Substitutions in a minibinder against a Thermomonas DUF4158 protein

The target was a DUF4158 domain-containing protein from Thermomonas, possibly a single domain of it, with the sequence: MLAVKRKQMAAIGEVQLRNNLADFLGRHVDGLSSLPLDRLDAELDAIIAYCRKAGLKSQRAVASYALACSLFGNQRVAGDPSIIGVLADRSSSQLDRALLIEMWTAAAYGDYRRTQGG

The starting design was a 69-residue minibinder: MTEEEEAEALKRWVEKEVAKIDNTPDKKDAFKIAIKAAKRTKKLFAKYPDSEIINESLNLLREIHIRLL

Computed backbone of the complex, before any changes:
Amino acid sequence: MLAVKRKQMAAIGEVQLRNNLADFLGRHVDGLSSLPLDRLDAELDAIIAYCRKAGLKSQRAVASYALACSLFGNQRVAGDPSIIGVLADRSSSQLDRALLIEMWTAAAYGDYRRTQGG
Amino acid sequence: MTEEEEAEALKRWVEKEVAKIDNTPDKKDAFKIAIKAAKRTKKLFAKYPDSEIINESLNLLREIHIRLL
Repeated sequence: MLAVKRKQMAAIGEVQLRNNLADFLGRHVDGLSSLPLDRLDAELDAIIAYCRKAGLKSQRAVASYALACSLFGNQRVAGDPSIIGVLADRSSSQLDRALLIEMWTAAAYGDYRRTQGG
Repeated sequence: MTEEEEAEALKRWVEKEVAKIDNTPDKKDAFKIAIKAAKRTKKLFAKYPDSEIINESLNLLREIHIRLL
């Protein structure tokens, strides 16, 4: 009873997190609505699972990582020295990790826009 | 206050915060300064996403963060 109840509540929490991420990314990433829903769900589940292994637990921290991956690709984000350092620093709070990843995304996005404009 | 004035004021403030980081031997304290600067810079970047001045401040803070790792 308790183990099944906890497993069901964990699954409900994961679905809510995934739905919040899909909504968030749909507002910020062009073309996401054209993906088949099962593919988007699978990609979001993979990102959430990776975040848990890496110690990103808060919704904001997970969302920040998911946005970076959606914009720049999983390989570039996971291989970036700044991102690697954020995930390796076990003493950092969830909020600090989220803010650093958001800063990384903003910097990379600003650089991308400048190369598009000139 | 105009976009350019806000961006230049932020740039001057960020430069002062970086100087504080450089003069803060304790990495934990320096990291707190870097986080505060990142938060404010990112907020202004959201307001002016095409600002080169703000983007330069974001990149400077990213380099500072790597140095503090």

The site was mostly helical. A hydrophobic stretch of the target (Leu99, Leu100, Met103, Trp104, Ala106 and Ala107) was bordered by Ser82, Gly85 and charged residues including Asp96, Glu102, Asp111, Arg113 and Arg114. The binder faced it with its second and third helices. All structures, and all gains, losses and ties reported here, were computed rather than measured. Each variant was made from, and compared with, the best design so far, called the parent.

I35T replaced a helix 2 isoleucine that lay against target Asp96 and Leu100. Its predicted binding outlook was strongly negative. No reliable complex emerged, possibly because the smaller, polar threonine covered Leu100 poorly.

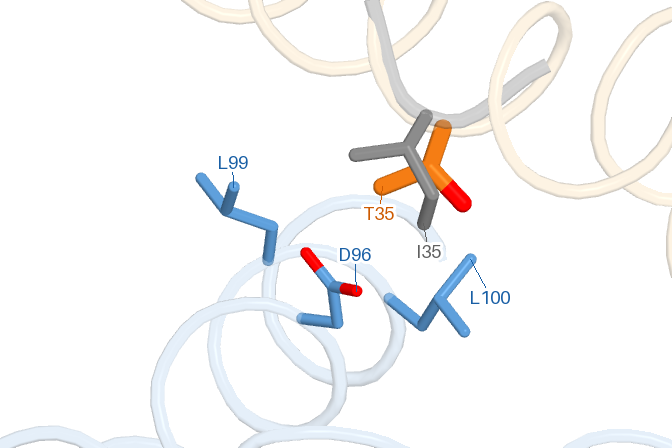
I35T beside target Asp96, Leu99 and Leu100, with the old side chain gray, the new one orange and target residues blue. Only one of the repeated predictions is pictured each time, with dashes for its possible hydrogen bonds; some don't hold up in repeat predictions, and the text doesn't count them.

L69Q changed the binder's last residue, which rested on target Gly85. The computed verdict was an improvement, and this variant became the parent. Gln69 kept the same contact, so the contacts did not explain the gain.

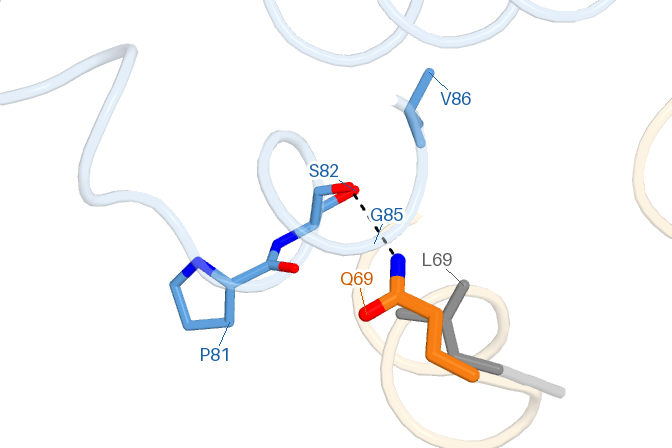
L69Q near target Pro81, Ser82, Gly85 and Val86.

R62V removed a helix 3 arginine that touched target Ser82 and Trp104 and formed a salt bridge with Asp111. As far as predicted binding went, it was highly detrimental. The binder could not be placed reliably, suggesting that in this parent a short hydrocarbon side chain did not make up for the arginine's contacts.

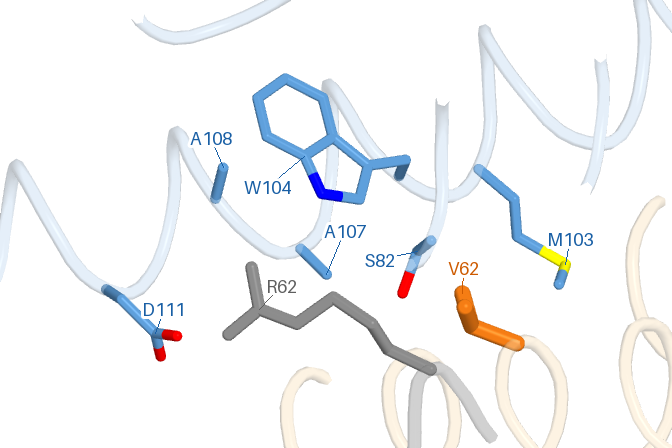
R62V among target Ser82, Met103, Trp104 and Asp111.

K42I and N59S came together. Binder Lys42 had formed a salt bridge with target Glu102, close to the target's like-charged Arg60, and binder Asn59 had hydrogen-bonded to Asp111. With both introduced, looser binding was predicted. Ile42 lay against Glu102 and Met103, Ser59 only grazed Arg114, and several neighboring contacts shifted. The lost polar interactions may have outweighed the new packing, but neither substitution was tested alone.

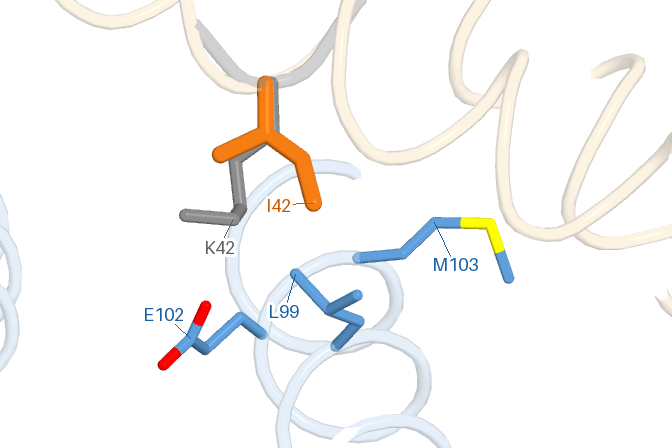
K42I beside target Leu99, Glu102 and Met103.

F45N replaced a helix 2 ring that covered target Ala106 and Gly110. In modelled binding, the advantage went to the parent by a wide margin. No dependable arrangement was found; with the rest of this parent unchanged, the ring's cover of those small residues apparently mattered.

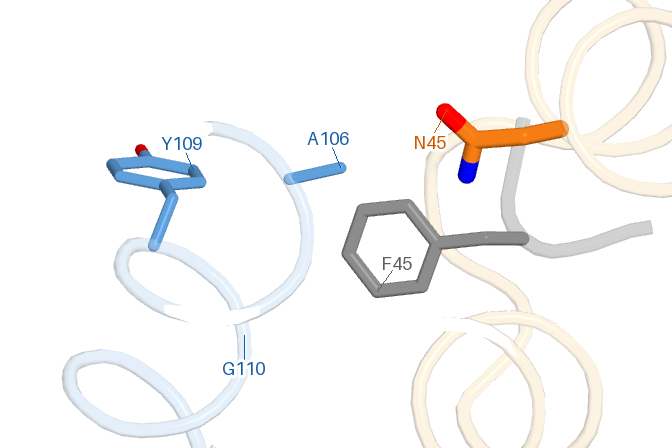
F45N beside target Ala106, Tyr109 and Gly110.

H65F altered a helix 3 histidine in contact with target Leu100. The binding outlook was computed to be negative. Phe65 reached Met103 as well as Leu100, so the extra packing did not help. A polar group may be preferable this close to target Ser82.

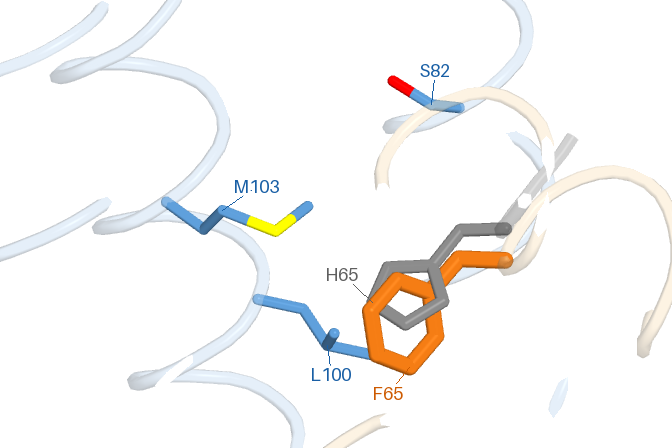
H65F near target Ser82, Leu100 and Met103.

A34L enlarged a helix 2 alanine that had no consistent target contact. The predicted verdict was a large improvement, and the substitution joined L69Q in the parent. Leu34 reached target Leu100, while binder His65 gained packing and a hydrogen bond with Ser82. The longer side chain probably filled out the hydrophobic cluster around Leu100.

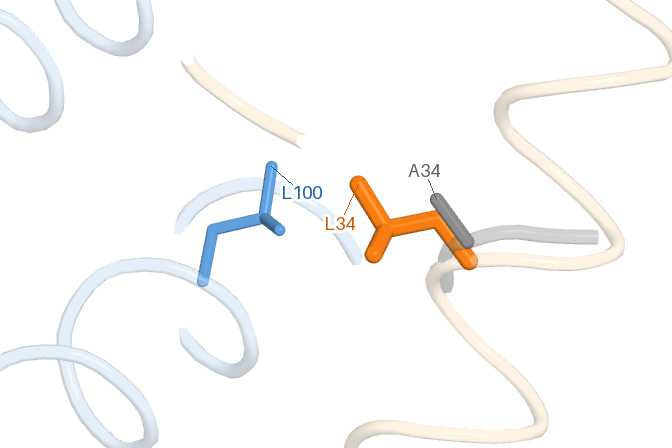
A34L beside target Leu100.

F31G and F45V removed two binder rings, the first from target Leu100 and the second from Ala106, Tyr109 and Gly110. For modelled binding, the pair was severely detrimental. It gave no trustworthy complex. Lost packing and glycine's tendency to loosen helices were plausible causes, although the two substitutions could not be separated.

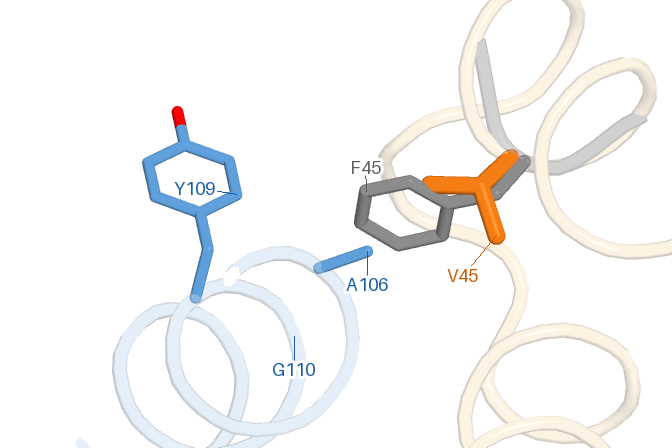
F45V beside target Ala106, Tyr109 and Gly110.

R62I replaced the arginine that bridged to target Asp111. Once it was introduced, much looser binding was expected. The binder's placement was uncertain, and isoleucine by itself presumably offered too little in exchange for the arginine.

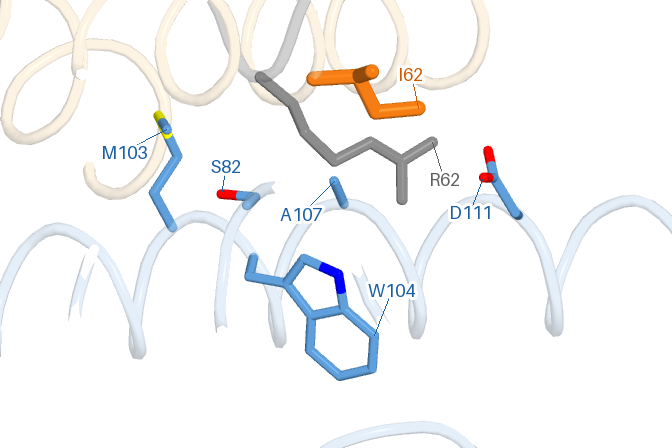
R62I among target Met103, Trp104, Ala107 and Asp111.

H65Y exchanged the histidine that now hydrogen-bonded to target Ser82 and touched Leu100. Against the parent, predicted binding was a tie, and the parent was retained. Tyr65 contacted Ser82, Gly85, Val86 and Leu100 and hydrogen-bonded to the backbone of Gly85 and Val86. These gains may have been offset, since binder Ala38 lost Met103 and Arg62 lost its salt bridge.

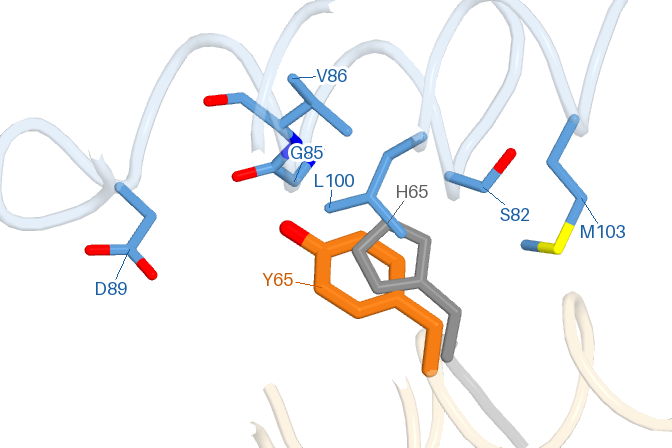
H65Y among target Ser82, Gly85, Val86 and Leu100.

F45H was then combined with H65Y, changing both the ring over target Ala106, Tyr109 and Gly110 and the histidine beside Ser82. The computed binding outlook was neutral, and neither was kept. Tyr65 repeated its contacts, while His45 touched only Ala106. Because H65Y alone had also tied, the full reach of Phe45 seemed dispensable here.

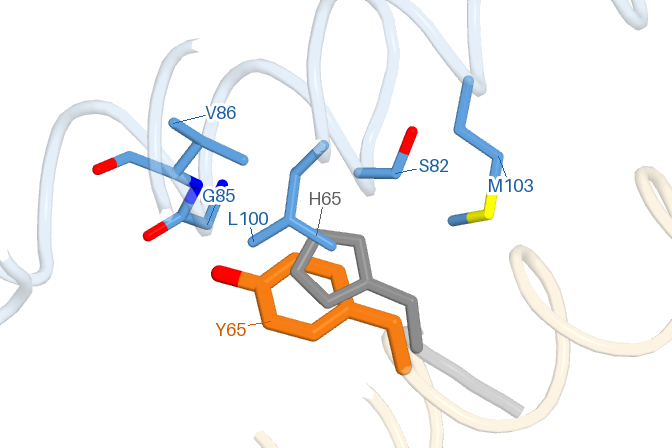
H65Y in the double variant, near target Ser82, Gly85, Val86 and Leu100.

K39Y and F45M replaced a lysine lying on target Leu99 and the ring over Ala106, Tyr109 and Gly110. The verdict for predicted binding was severe impairment. Without a credible complex, the cause could not be traced to either substitution.

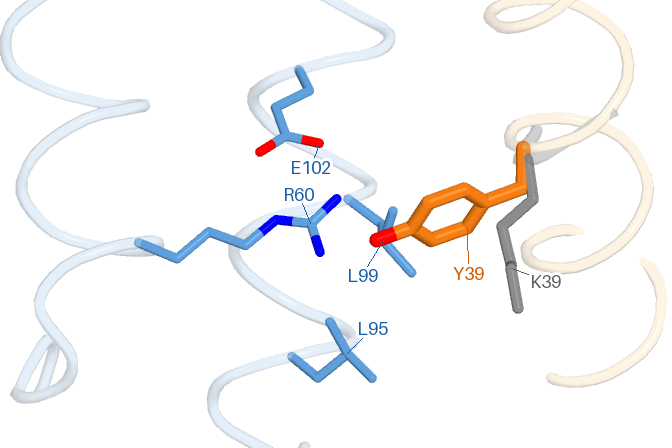
K39Y near target Arg60, Leu95, Leu99 and Glu102.

E52R reversed the charge of a helix 3 glutamate that only brushed target Arg114. As far as computed binding went, it was neutral and was not kept. Arg52 lay against Arg114 despite their like charges, suggesting a tolerant edge of the interface.

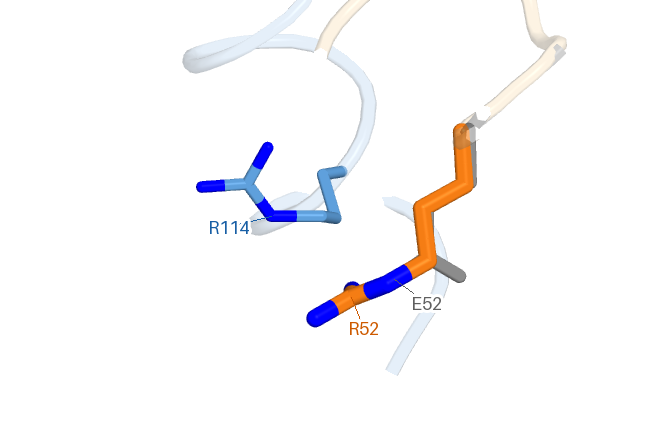
E52R beside target Arg114.

E52D and Q69M shortened that same glutamate and replaced the glutamine on target Gly85. With both in place, binding was predicted to hold steady, so the parent stood. Asp52 formed a salt bridge with Arg113 and touched Arg114, and Met69 stayed on Gly85. Losses at target Ser82, of the hydrogen bond from binder His65 and the packing from Ile66, may have cancelled any gain.

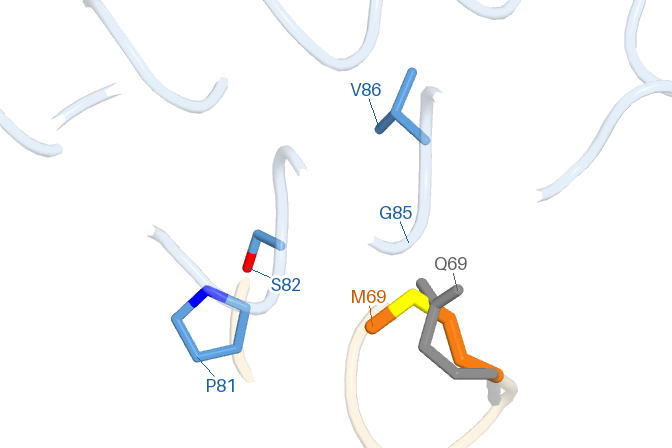
Q69M near target Pro81, Ser82, Gly85 and Val86.

K39V shortened the side chain resting on target Leu99. Variant and parent were about level in modelled binding, and the parent remained. Val39 preserved the contact, implying that it relied on hydrocarbon more than on charge.

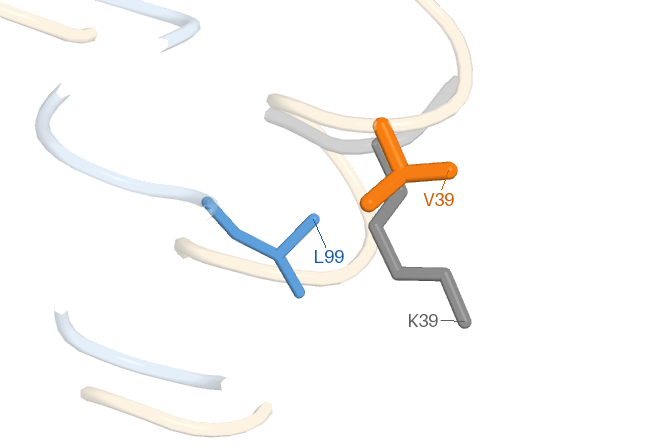
K39V beside target Leu99.

L58M changed a helix 3 leucine seated on target Ala106 and Ala107. Its predicted binding outlook was neutral, and it was not carried forward. Met58 also reached Met103, perhaps balancing losses elsewhere, including the hydrogen bond from binder Asn55 to the Ala107 backbone and the Arg62 salt bridge.

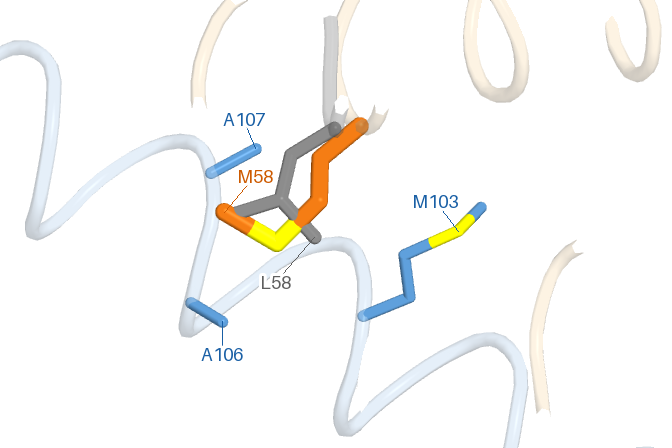
L58M beside target Met103, Ala106 and Ala107.

F45N and R62V together removed the ring over target Ala106, Tyr109 and Gly110 and the salt bridge to Asp111. The computed verdict was an improvement, and both were kept, although each alone had fared far worse than an earlier parent. Val62 settled against Met103 and Trp104, while Asn45 hardly reached Ala106. Binder Phe31 gained contact with Asp96, and Ile35 and Ala38 with Leu99. Shrinking both side chains may have let the binder reseat on the hydrophobic stretch. However, the single substitutions had been tested without A34L, which may also have contributed.

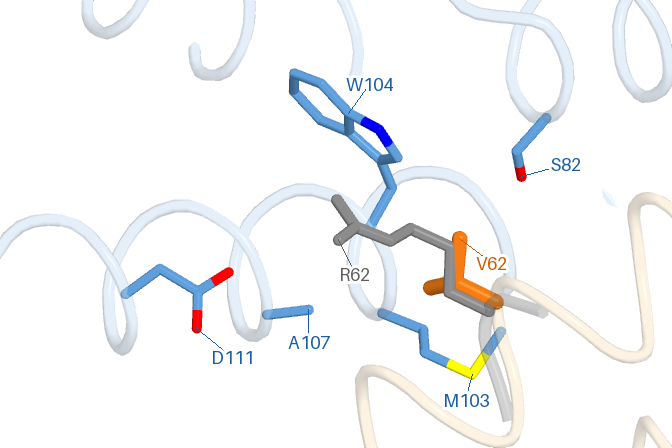
R62V in the double variant, among target Met103, Trp104, Ala107 and Asp111.

This variant was the best overall. It carried A34L, F45N, R62V and L69Q, had a confidently predicted interface and ranked far above the start. Its sequence was: MTEEEEAEALKRWVEKEVAKIDNTPDKKDAFKILIKAAKRTKKLNAKYPDSEIINESLNLLVEIHIRLQ

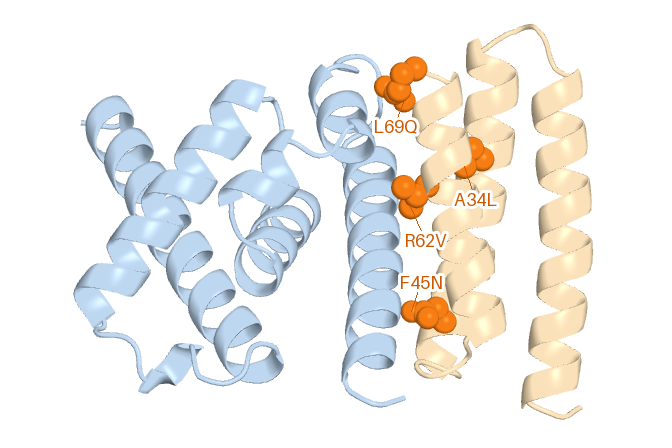
The final complex, with the target pale blue, the binder pale orange and side chains that differ from the start as orange spheres.

Taken together, the predictions favored hydrophobic cover of the target from Leu99 to Ala107, supplied by binder Phe31, Ile35 and Ala38 on helix 2 and Leu58, Leu61 and Val62 on helix 3. Leucine at binder position 34 gave the largest single gain, although its Leu100 contact was not evident in the final complex. Around this core, the favored design had polar binder–target pairs: Lys42 with Glu102, Asp50 with Arg113, Asn55 and Asn59 with Asp111, and His65 with Ser82.

On the binder, position 65 was best served by a ring able to hydrogen-bond, and position 69 by glutamine rather than leucine. Valine at 39, either charge at 52 and methionine at 58 were tolerated. The predictions argued against a small polar residue at 35 and against the pairs K42I with N59S, F31G with F45V, and K39Y with F45M. Positions 45 and 62 were best chosen together: asparagine and valine were favored as a pair in a binder carrying Leu34, whereas every substitution made at just one of them, with no other change, was strongly disfavored.